Tuning an antibody against a bacterial toxin

The starting design was an antibody Fv whose heavy and light chains both rested on a bacterial toxin, mostly on its loops. The structures here were modelled, so every effect on binding is a prediction and not a measurement.

Target: MPKYILSTEAQNSLKGIQKFSKENFGKNRTKLYLEELRKQLKALAENPSLGVVREDLKVGFYSHFTGSHTIYYRIPPEYIDIIDVLHQSMDPSRHISN

Starting design: VH: QVQLQQSGADLVRPGASVKLSCTASGFIFTFYFIHWVKQRPEQGLEWIGRIYPKNGATKYAPKFQDKATLTADTSSNTAYLQLSSLTSEDTAVYYCGRGHHFESWGQGTTLTVSS VL: DIVMTQSQKLMSTSVGDRVSITCKASQIVDIDLAWYQQKPGQSPKPLIYLASSRFTGVPDRFTGSGSGTDFTLTINNVQSDDLADYFCLQLDKLPLTFGAGTKLELK

Modelled complex:
Amino acid sequence: MPKYILSTEAQNSLKGIQKFSKENFGKNRTKLYLEELRKQLKALAENPSLGVVREDLKVGFYSHFTGSHTIYYRIPPEYIDIIDVLHQSMDPSRHISN
Amino acid sequence: QVQLQQSGADLVRPGASVKLSCTASGFIFTFYFIHWVKQRPEQGLEWIGRIYPKNGATKYAPKFQDKATLTADTSSNTAYLQLSSLTSEDTAVYYCGRGHHFESWGQGTTLTVSS
Amino acid sequence: DIVMTQSQKLMSTSVGDRVSITCKASQIVDIDLAWYQQKPGQSPKPLIYLASSRFTGVPDRFTGSGSGTDFTLTINNVQSDDLADYFCLQLDKLPLTFGAGTKLELK
């Protein structure tokens, strides 16, 4: 099965998204939103070409826009490595590039 | 199983051009970069460049910018390396590789440039 | 361009030994480093990616370590089948650059 792995940064970002969404939109909308994000992560694992190349950030990096958030990833052998998940308003160069 | 099948050995004259091929099977060709690498016994391995078959976008090492042209044909799952204005310095084994981490390599194509 | 230095060009060893092959980058490459094995007349075989992760099918006696600029490939319990050239490759910055290689031979 194609798979993805969340980095520590991506895990923390998802926790932040969950907390912010619960506080502002309630439990039910938060659950649905996180389920949609998980579906997008699984879709990327099945087709890593859904995103666009982001060598402006780092060689080997990609991004996939999901409406409210952008998923940043790279493609090691046999899985995708989820670098971070950032709100569309955030500047990825301040959070992702080395 | 992932396989990169490269074209056979070639003997060419100085000043000519050559087009080497790398045919992919066992994976979806548009999902991954295809890289090209030159190997000479005393100079080791040199990265020539890579192509993204999904959209044809290329990047080249500066040394090869005016020597190499990378193309891909998604209908035949084949990547190409064209080398122009050949000299003896182009005599080498050329490999294609799949993916950012070169997780699969072709068998290599020996190119000999000789008068 | 990032220069990848493998200071030992040739290493002599015996079956059963532990061997460490080093690779030093001229600039920080984080963990974006891979190791490959190549035998005469063959294409390179992948060993390690992301400094320490083994490719599928690579025996666990091959281990990679390091980050930043200093990297090591360690071969525990060397087998005669391990006699080959070993190359590092940095994947952090274009152009991608290889080490010059370390040849492992029997004493």
């Amino acid at each position: 099965m194609p798979k993805y792995i969340l980095s520590t940064e991506a895990q923390n970002s998802l926790k932040g998204i969950q907390k912010f969404s619960k506080e502002n939109f309630g439990k039910n909308r938060t659950k649905l939103y996180l389920e949609e994000l998980r579906k997008q992560l699984k879709a990327l694992a099945e087709n890593p070409s859904l995103g666009v190349v982001r060598e402006d950030l780092k060689v080997g990096f990609y991004s996939h826009f999901t409406g409210s958030h952008t998923i940043y990833y790279r493609i090691p052998p046999e899985y995708i490595d989820i670098i971070d998940v950032l709100h569309q308003s955030m500047d990825p160069s301040r959070h992702i590039s080395n | 199983q992932v396989q990169l099948q490269q074209s056979g050995a070639d003997l060419v004259r100085p000043g000519a051009s050559v087009k080497l091929s790398c045919t992919a099977s066992g994976f979806i060709f548009t999902f991954y970069f295809i890289h090209w690498v030159k190997q000479r016994p005393e100079q080791g391995l040199e990265w020539i460049g890579r192509i993204y078959p999904k959209n044809g976008a290329t990047k080249y090492a500066p040394k090869f910018q005016d020597k190499a042209t990378l193309t891909a044909d998604t209908s035949s799952n084949t990547a190409y390396l064209q080398l122009s204005s050949l000299t003896s310095e182009d005599t080498a084994v050329y490999y294609c590789g799949r993916g950012h981490h070169f997780e699969s390599w072709g068998q290599g194509t020996t190119l000999t440039v000789s008068s | 361009d990032i220069v990848m230095t493998q200071s030992q060009k040739l290493m002599s060893t015996s079956v059963g030994d532990r061997v460490s092959i080093t690779c030093k980058a001229s600039q920080i490459v984080d963990i974006d480093l891979a190791w490959y094995q190549q035998k005469p007349g063959q294409s390179p075989k992948p060993l390690i990616y992301l400094a320490s992760s083994r490719f599928t099918g690579v025996p666990d006696r091959f281990t990679g370590s390091g980050s930043g600029t200093d990297f090591t490939l360690t071969i525990n319990n060397v087998q005669s089948d391990d006699l080959a050239d070993y190359f590092c490759l940095q994947l952090d910055k274009l152009p991608l650059t290889f080490g010059a290689g370390t040849k492992l031979e029997l004493k």

Antibody residues carry H: or L: and are numbered sequentially along each chain; residues without a prefix belong to the toxin. The heavy chain's first two binding loops covered Asn47 to Glu55 and Tyr62, with H:Arg50 forming a salt bridge to Glu55. Its third loop reached Val59, Gly60 and Ile75 to Pro77. The light chain packed around Pro76 and Pro77 and presented aspartates to Lys58 and Arg74. Each step was made on, and compared with, the best design so far, the incumbent.

Step 1. H:F31H made a poorer predicted binder and was dropped. In the first heavy loop, H:Phe31 had packed against Asn47 and Pro48. Histidine hydrogen-bonded to Asn47 and touched Ser49, but left Pro48. Nonpolar contact with the proline ring was probably worth more than the new bond.

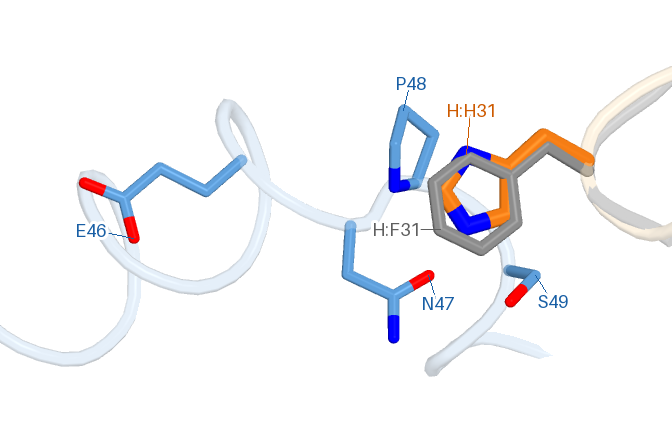
H:F31H beside Asn47, Pro48 and Ser49, with the old side chain gray, the new one orange and the toxin's residues blue. These views use one predicted model apiece and draw its polar contacts as dashes; the description keeps to bonds found in a majority of the models.

Step 2. With H:H101M, computed binding went up, giving a new incumbent. This third-loop histidine had hydrogen-bonded to the Ile75 backbone and packed on Pro76 and Pro77. Methionine kept only Pro76, which L:Leu50 stopped touching. The contacts alone do not explain the gain, though a flexible, nonpolar side chain may be easier to bury here.

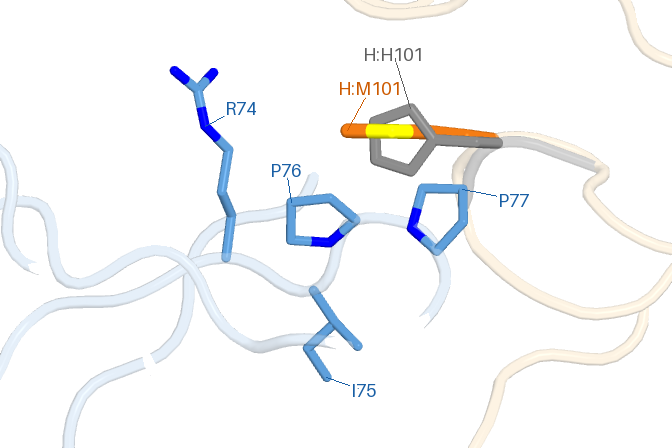
H:H101M with the toxin's Arg74, Ile75, Pro76 and Pro77.

Step 3. H:F31A + L:Y49V ranked far lower and was discarded. H:Phe31 had covered Asn47 and Pro48, and the framework residue L:Tyr49 had covered Pro76 and Pro77. The variant could not be placed reliably on the toxin, so its contacts are unknown. Losing aromatic rings on both sides of the interface is a plausible cause, but their effects cannot be separated.

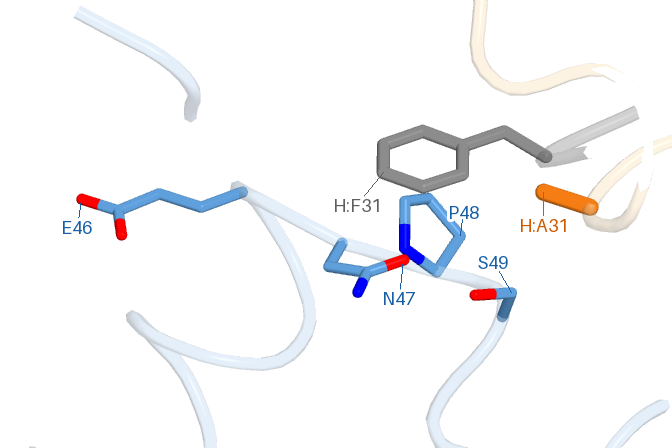
H:F31A near Asn47, Pro48 and Ser49.

Step 4. The modelled interaction got much weaker with H:R50L, and the arginine stayed. Leucine could not replace the salt bridge to Glu55 and only grazed Val59. Elsewhere, H:Phe31 shifted from Asn47 toward Ser49 and Tyr62, H:Glu103 left Pro77, and a salt bridge the incumbent had between L:Asp30 and Lys58 broke. The pairing with Glu55 seemed to help position the whole antibody.

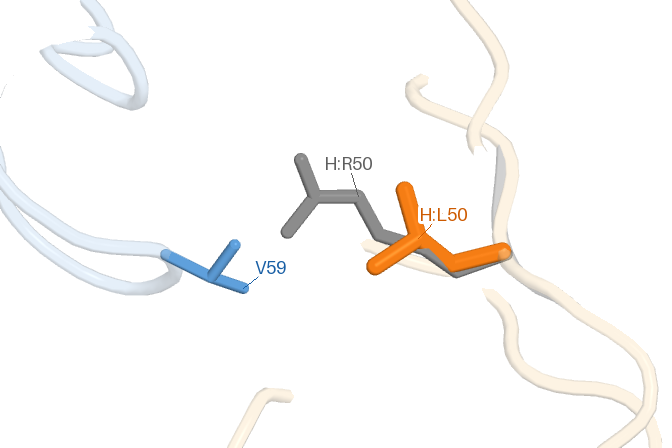
H:R50L near Val59, with the old binder laid onto the new pose.

Step 5. H:Y52R produced a better predicted binder and became the incumbent. In the second heavy loop, tyrosine had simply packed on Val53. Arginine kept that contact and added hydrogen bonds to the backbone of Ser49 and Gly51. Its long stem and hydrogen-donating tip likely suited a loop offering both nonpolar surface and exposed carbonyls.

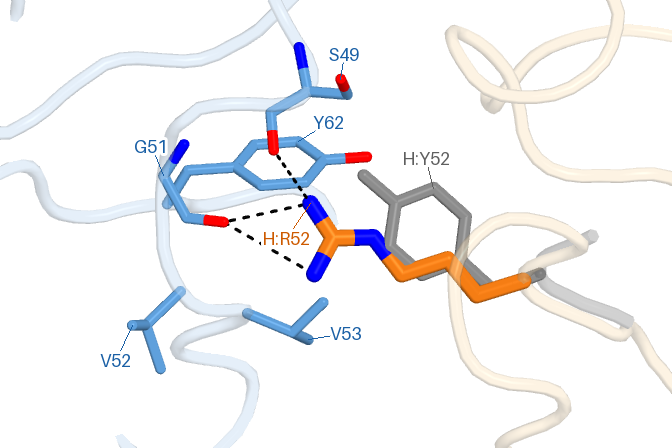
H:Y52R with Ser49, Gly51 and Val53.

Step 6. L:L50E sent computed binding sharply down and was rejected. Leucine, in the second light loop, had packed against Arg74. Glutamate formed a salt bridge with that arginine, but L:Asp32 lost its own. The new acid apparently competed for a partner already taken, while giving up nonpolar packing.

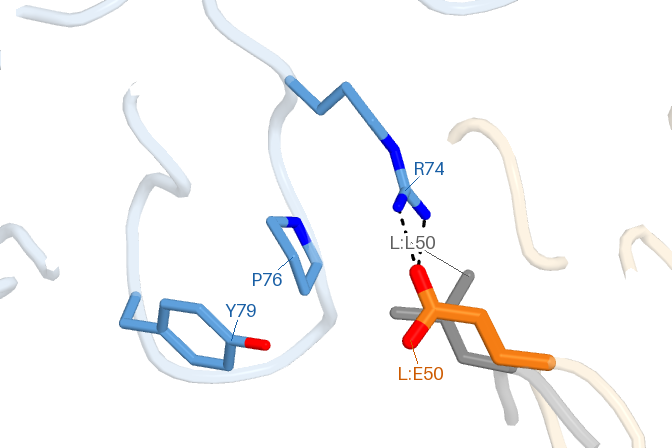
L:L50E beside Arg74, Pro76 and Tyr79.

Step 7. L:L50P ranked lower, so leucine remained. Proline made no lasting contact with the toxin. L:Tyr49 and L:Phe55 came off Pro77, and L:Thr56 lost its hydrogen bond to Glu78, despite new packing elsewhere on Ile75, Arg74 and Lys58. Proline's constrained backbone may have disturbed this stretch of the light chain.

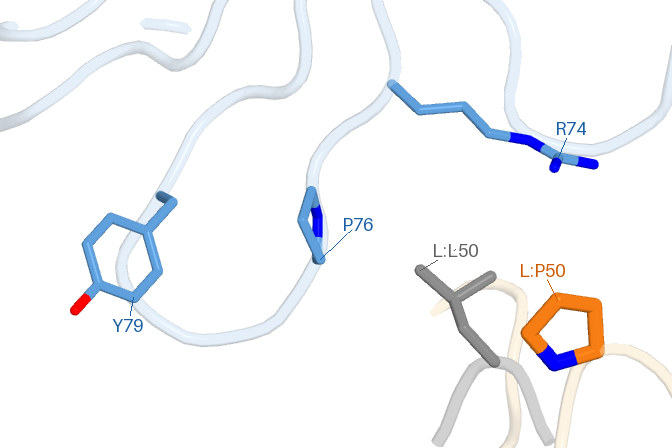
L:L50P near Arg74, Pro76 and Tyr79.

Step 8. Predicted binding was about the same with L:D30N, which was not kept. In the first light loop, the salt bridge to Lys58 gave way to packing on Asn98, the toxin's last residue. That bridge may have mattered little because other light-chain aspartates also served Lys58.

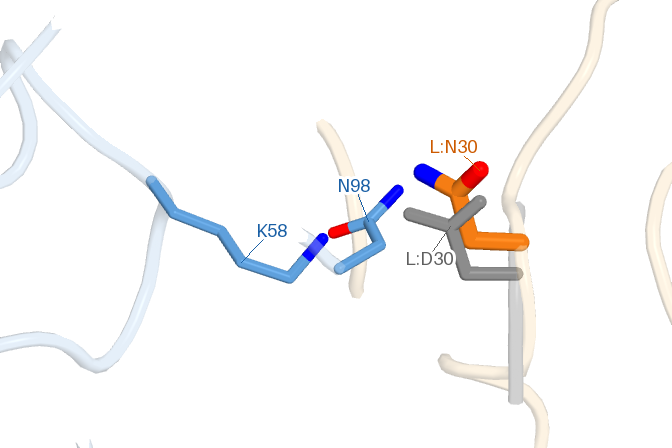
L:D30N with Lys58 and Asn98.

Step 9. H:H100D + L:D92N strengthened the modelled interaction, and both substitutions entered the incumbent. H:His100 had rested on Val59 and Gly60, whereas aspartate packed on Tyr62 and hydrogen-bonded to it. In the third light loop, L:Asn92 gave up the salt bridge to Lys58 and only brushed that residue and Val59. Meanwhile H:Tyr32 gained Pro48 and Ile75, and H:Met101 gained Arg74. The heavy chain may have seated better, but neither substitution can take the credit alone.

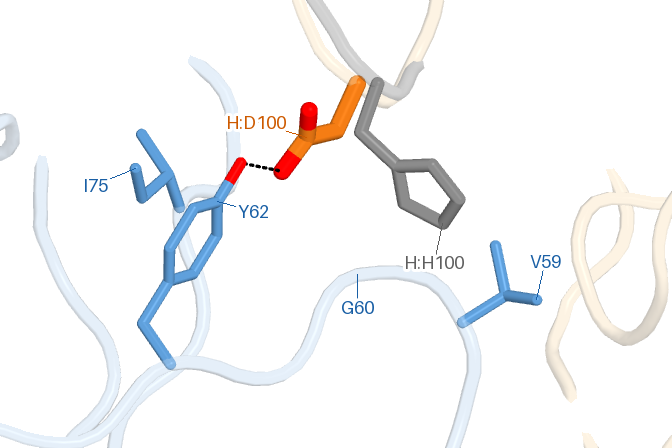
H:H100D among Val59, Gly60, Tyr62 and Ile75.

Step 10. H:K59S left the ranking essentially unchanged, and the incumbent stood. Lysine and serine, in the second heavy loop, each made only marginal contact with Glu55. A positive charge merely near that acid seemed to add little, unlike the salt bridge from H:Arg50.

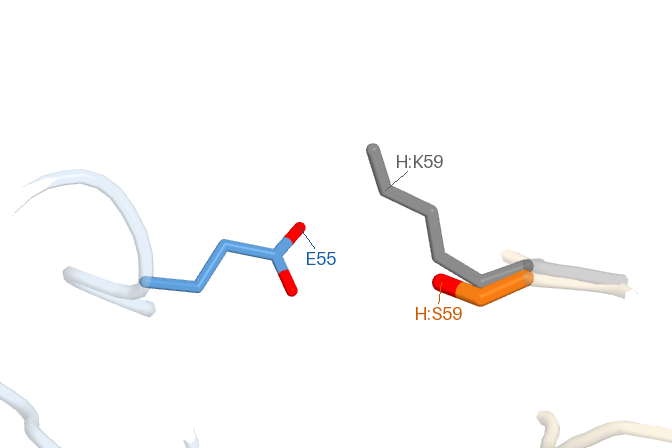
H:K59S near Glu55.

Step 11. H:F31V + L:Y49V was a much poorer predicted binder and was set aside. H:Val31 held Pro48 but lost Asn47, and L:Val49 held Pro77 but lost Pro76. H:Tyr32 also left Pro48, and H:Arg52 lost its bond to Ser49. Valine probably covered too little of the surface that the rings had spanned, though the blame again could not be divided.

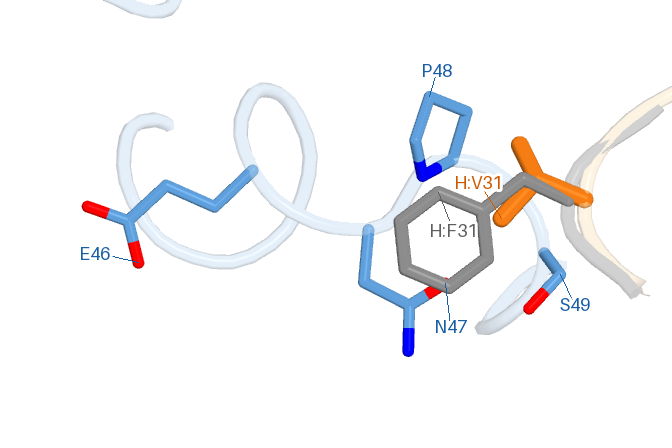
H:F31V beside Asn47, Pro48 and Ser49.

Step 12. Computed binding held roughly level with H:R52H + L:L50F, and neither was adopted. Histidine lost the arginine's backbone bonds and Val53 packing, and scarcely reached Ser49. Phenylalanine packed on Arg74 and Pro76, which leucine by then only skimmed, while H:Met101 moved from Arg74 toward Pro77. A light-chain gain may have offset a heavy-chain loss, but neither was tested alone.

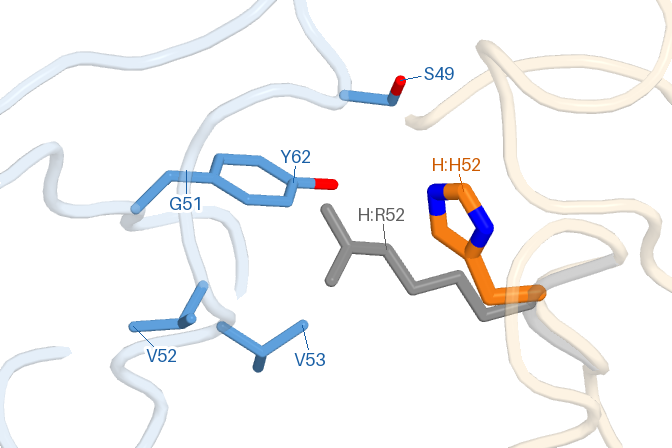
H:R52H with Ser49, Gly51 and Val53.

Step 13. H:D100F weakened the modelled interaction, so aspartate stayed. Phenylalanine traded the Tyr62 hydrogen bond for packing on Val59, Gly60 and Arg74, and the third light loop gained contacts with Val59 and Arg74. However, the H:Tyr32 and H:Met101 contacts acquired in step 9 disappeared. A small residue bonded to Tyr62 seemed to let its neighbours fit better than a bulky one did.

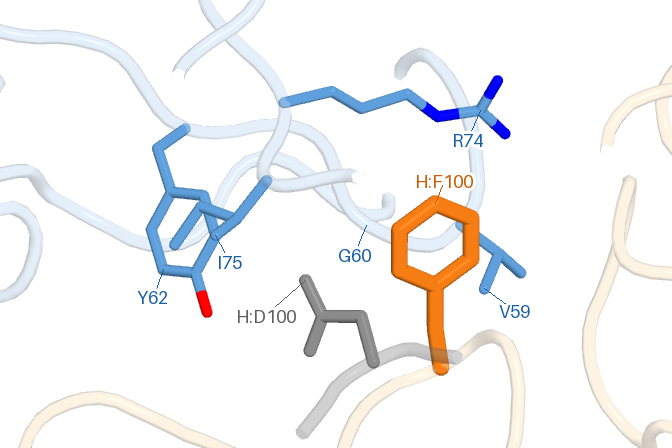
H:D100F among Val59, Gly60, Tyr62 and Arg74.

Step 14. H:F33Y + L:D30F ranked far below the incumbent and went no further. In the first heavy loop, H:Tyr33 kept Tyr62 but lost the phenylalanine's contact with Val53. L:Phe30 exchanged the Lys58 salt bridge for packing on Asn98. A similar exchange had been tolerated in step 8, so the added hydroxyl at H:33 was the likelier culprit, though this was not isolated.

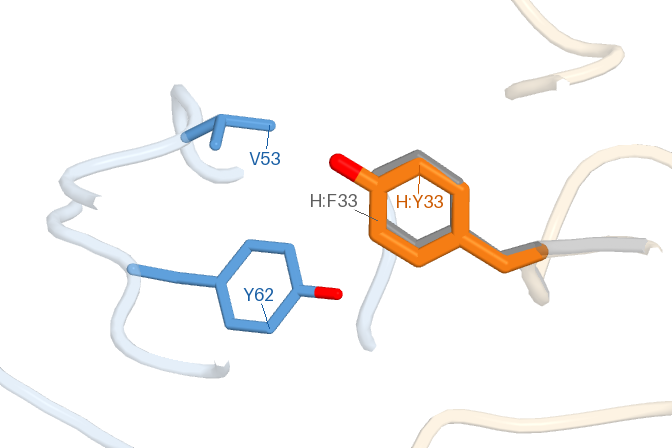
H:F33Y with Val53 and Tyr62.

Step 15. L:D30Y was about as good a predicted binder as the incumbent and did not replace it. Tyrosine also gave up Lys58 and lay against Asn98. This tolerance of an aromatic ring added to the suspicion that H:F33Y had caused the previous drop.

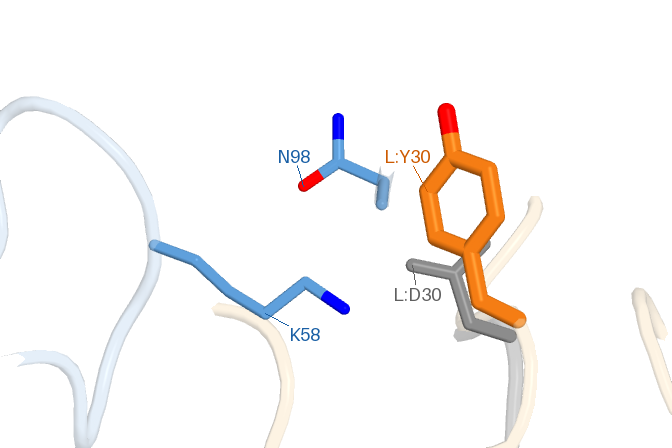
L:D30Y with Lys58 and Asn98.

Step 16. Computed binding fell steeply with H:K54F + H:D100I, and both were discarded. In the second heavy loop, phenylalanine packed on Ser49 but could not make lysine's hydrogen bond to its backbone. Isoleucine left Tyr62 for Val59 and Gly60, and the same H:Tyr32 and H:Met101 contacts vanished as in step 13. New contacts with Glu46, Ser49 and Tyr62 from other residues did not compensate. Either replacement of a polar side chain could have contributed.

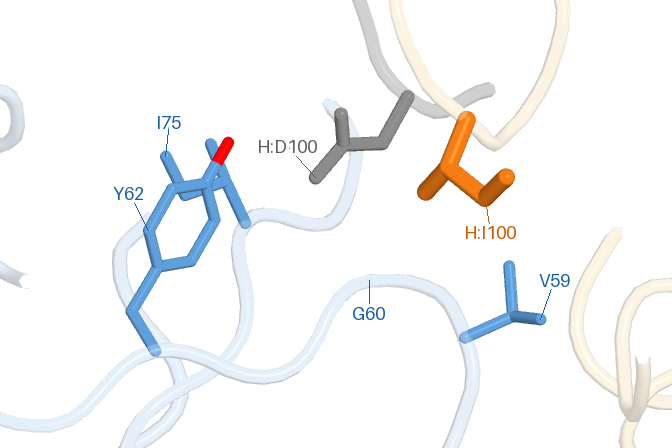
H:D100I among Val59, Gly60, Tyr62 and Ile75.

Step 17. H:Y32L ranked about level, and tyrosine was retained. In the first heavy loop, leucine kept Ile75 but lost Pro48, while H:Met101 picked up Pro77. The aromatic ring appeared dispensable here, perhaps because nonpolar packing on Ile75 was enough.

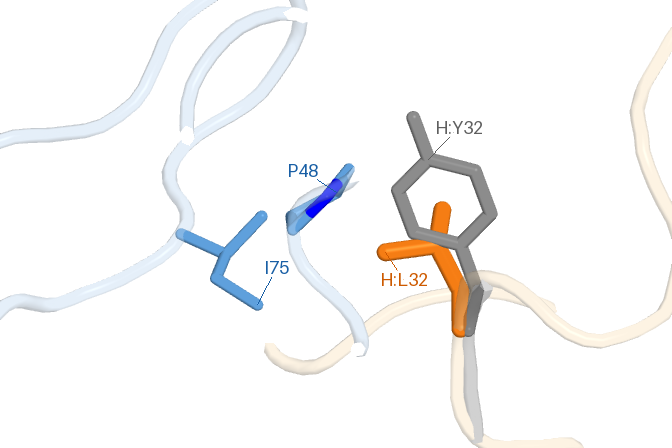
H:Y32L beside Pro48 and Ile75.

The best design was the incumbent from step 9, carrying H:Y52R + H:H100D + H:H101M + L:D92N. It was a far better predicted binder than the start, and its interface was modelled with confidence.

Final design: VH: QVQLQQSGADLVRPGASVKLSCTASGFIFTFYFIHWVKQRPEQGLEWIGRIRPKNGATKYAPKFQDKATLTADTSSNTAYLQLSSLTSEDTAVYYCGRGDMFESWGQGTTLTVSS VL: DIVMTQSQKLMSTSVGDRVSITCKASQIVDIDLAWYQQKPGQSPKPLIYLASSRFTGVPDRFTGSGSGTDFTLTINNVQSDDLADYFCLQLNKLPLTFGAGTKLELK

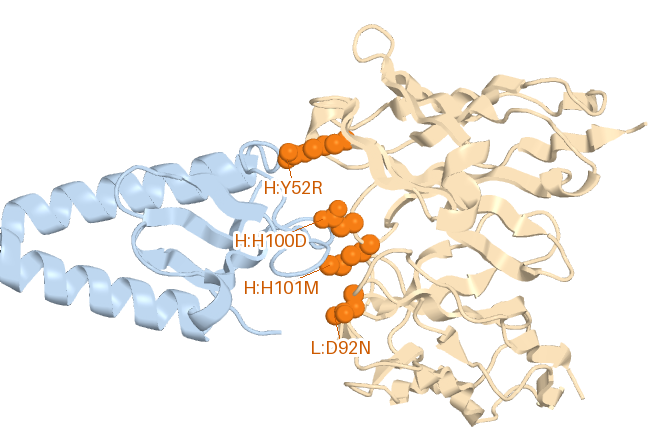
The final complex, with the toxin pale blue, the antibody pale orange and the side chains that differ from the start as orange spheres.

Against this toxin, the predictions favor polar side chains with well-placed partners: arginine at H:50 for Glu55, arginine at H:52 for the Ser49 and Gly51 backbone, and aspartate over a bulky hydrophobe at H:100 for Tyr62. Around these, they favor nonpolar packing, with phenylalanine at H:31 on Asn47 and Pro48, methionine at H:101 on Arg74 and Pro76, and leucine or possibly phenylalanine at L:50. Keeping H:Phe33, H:Lys54 and L:Tyr49 also looks prudent, although they were only changed in pairs with other positions. L:30, H:32 and H:59 appear more forgiving.

The predictions argue against removing the charge that meets Glu55, shrinking the rings at H:31 and L:49 together, or placing proline at L:50. They also disfavor an acid at L:50, where it seems to compete with L:Asp32 for Arg74.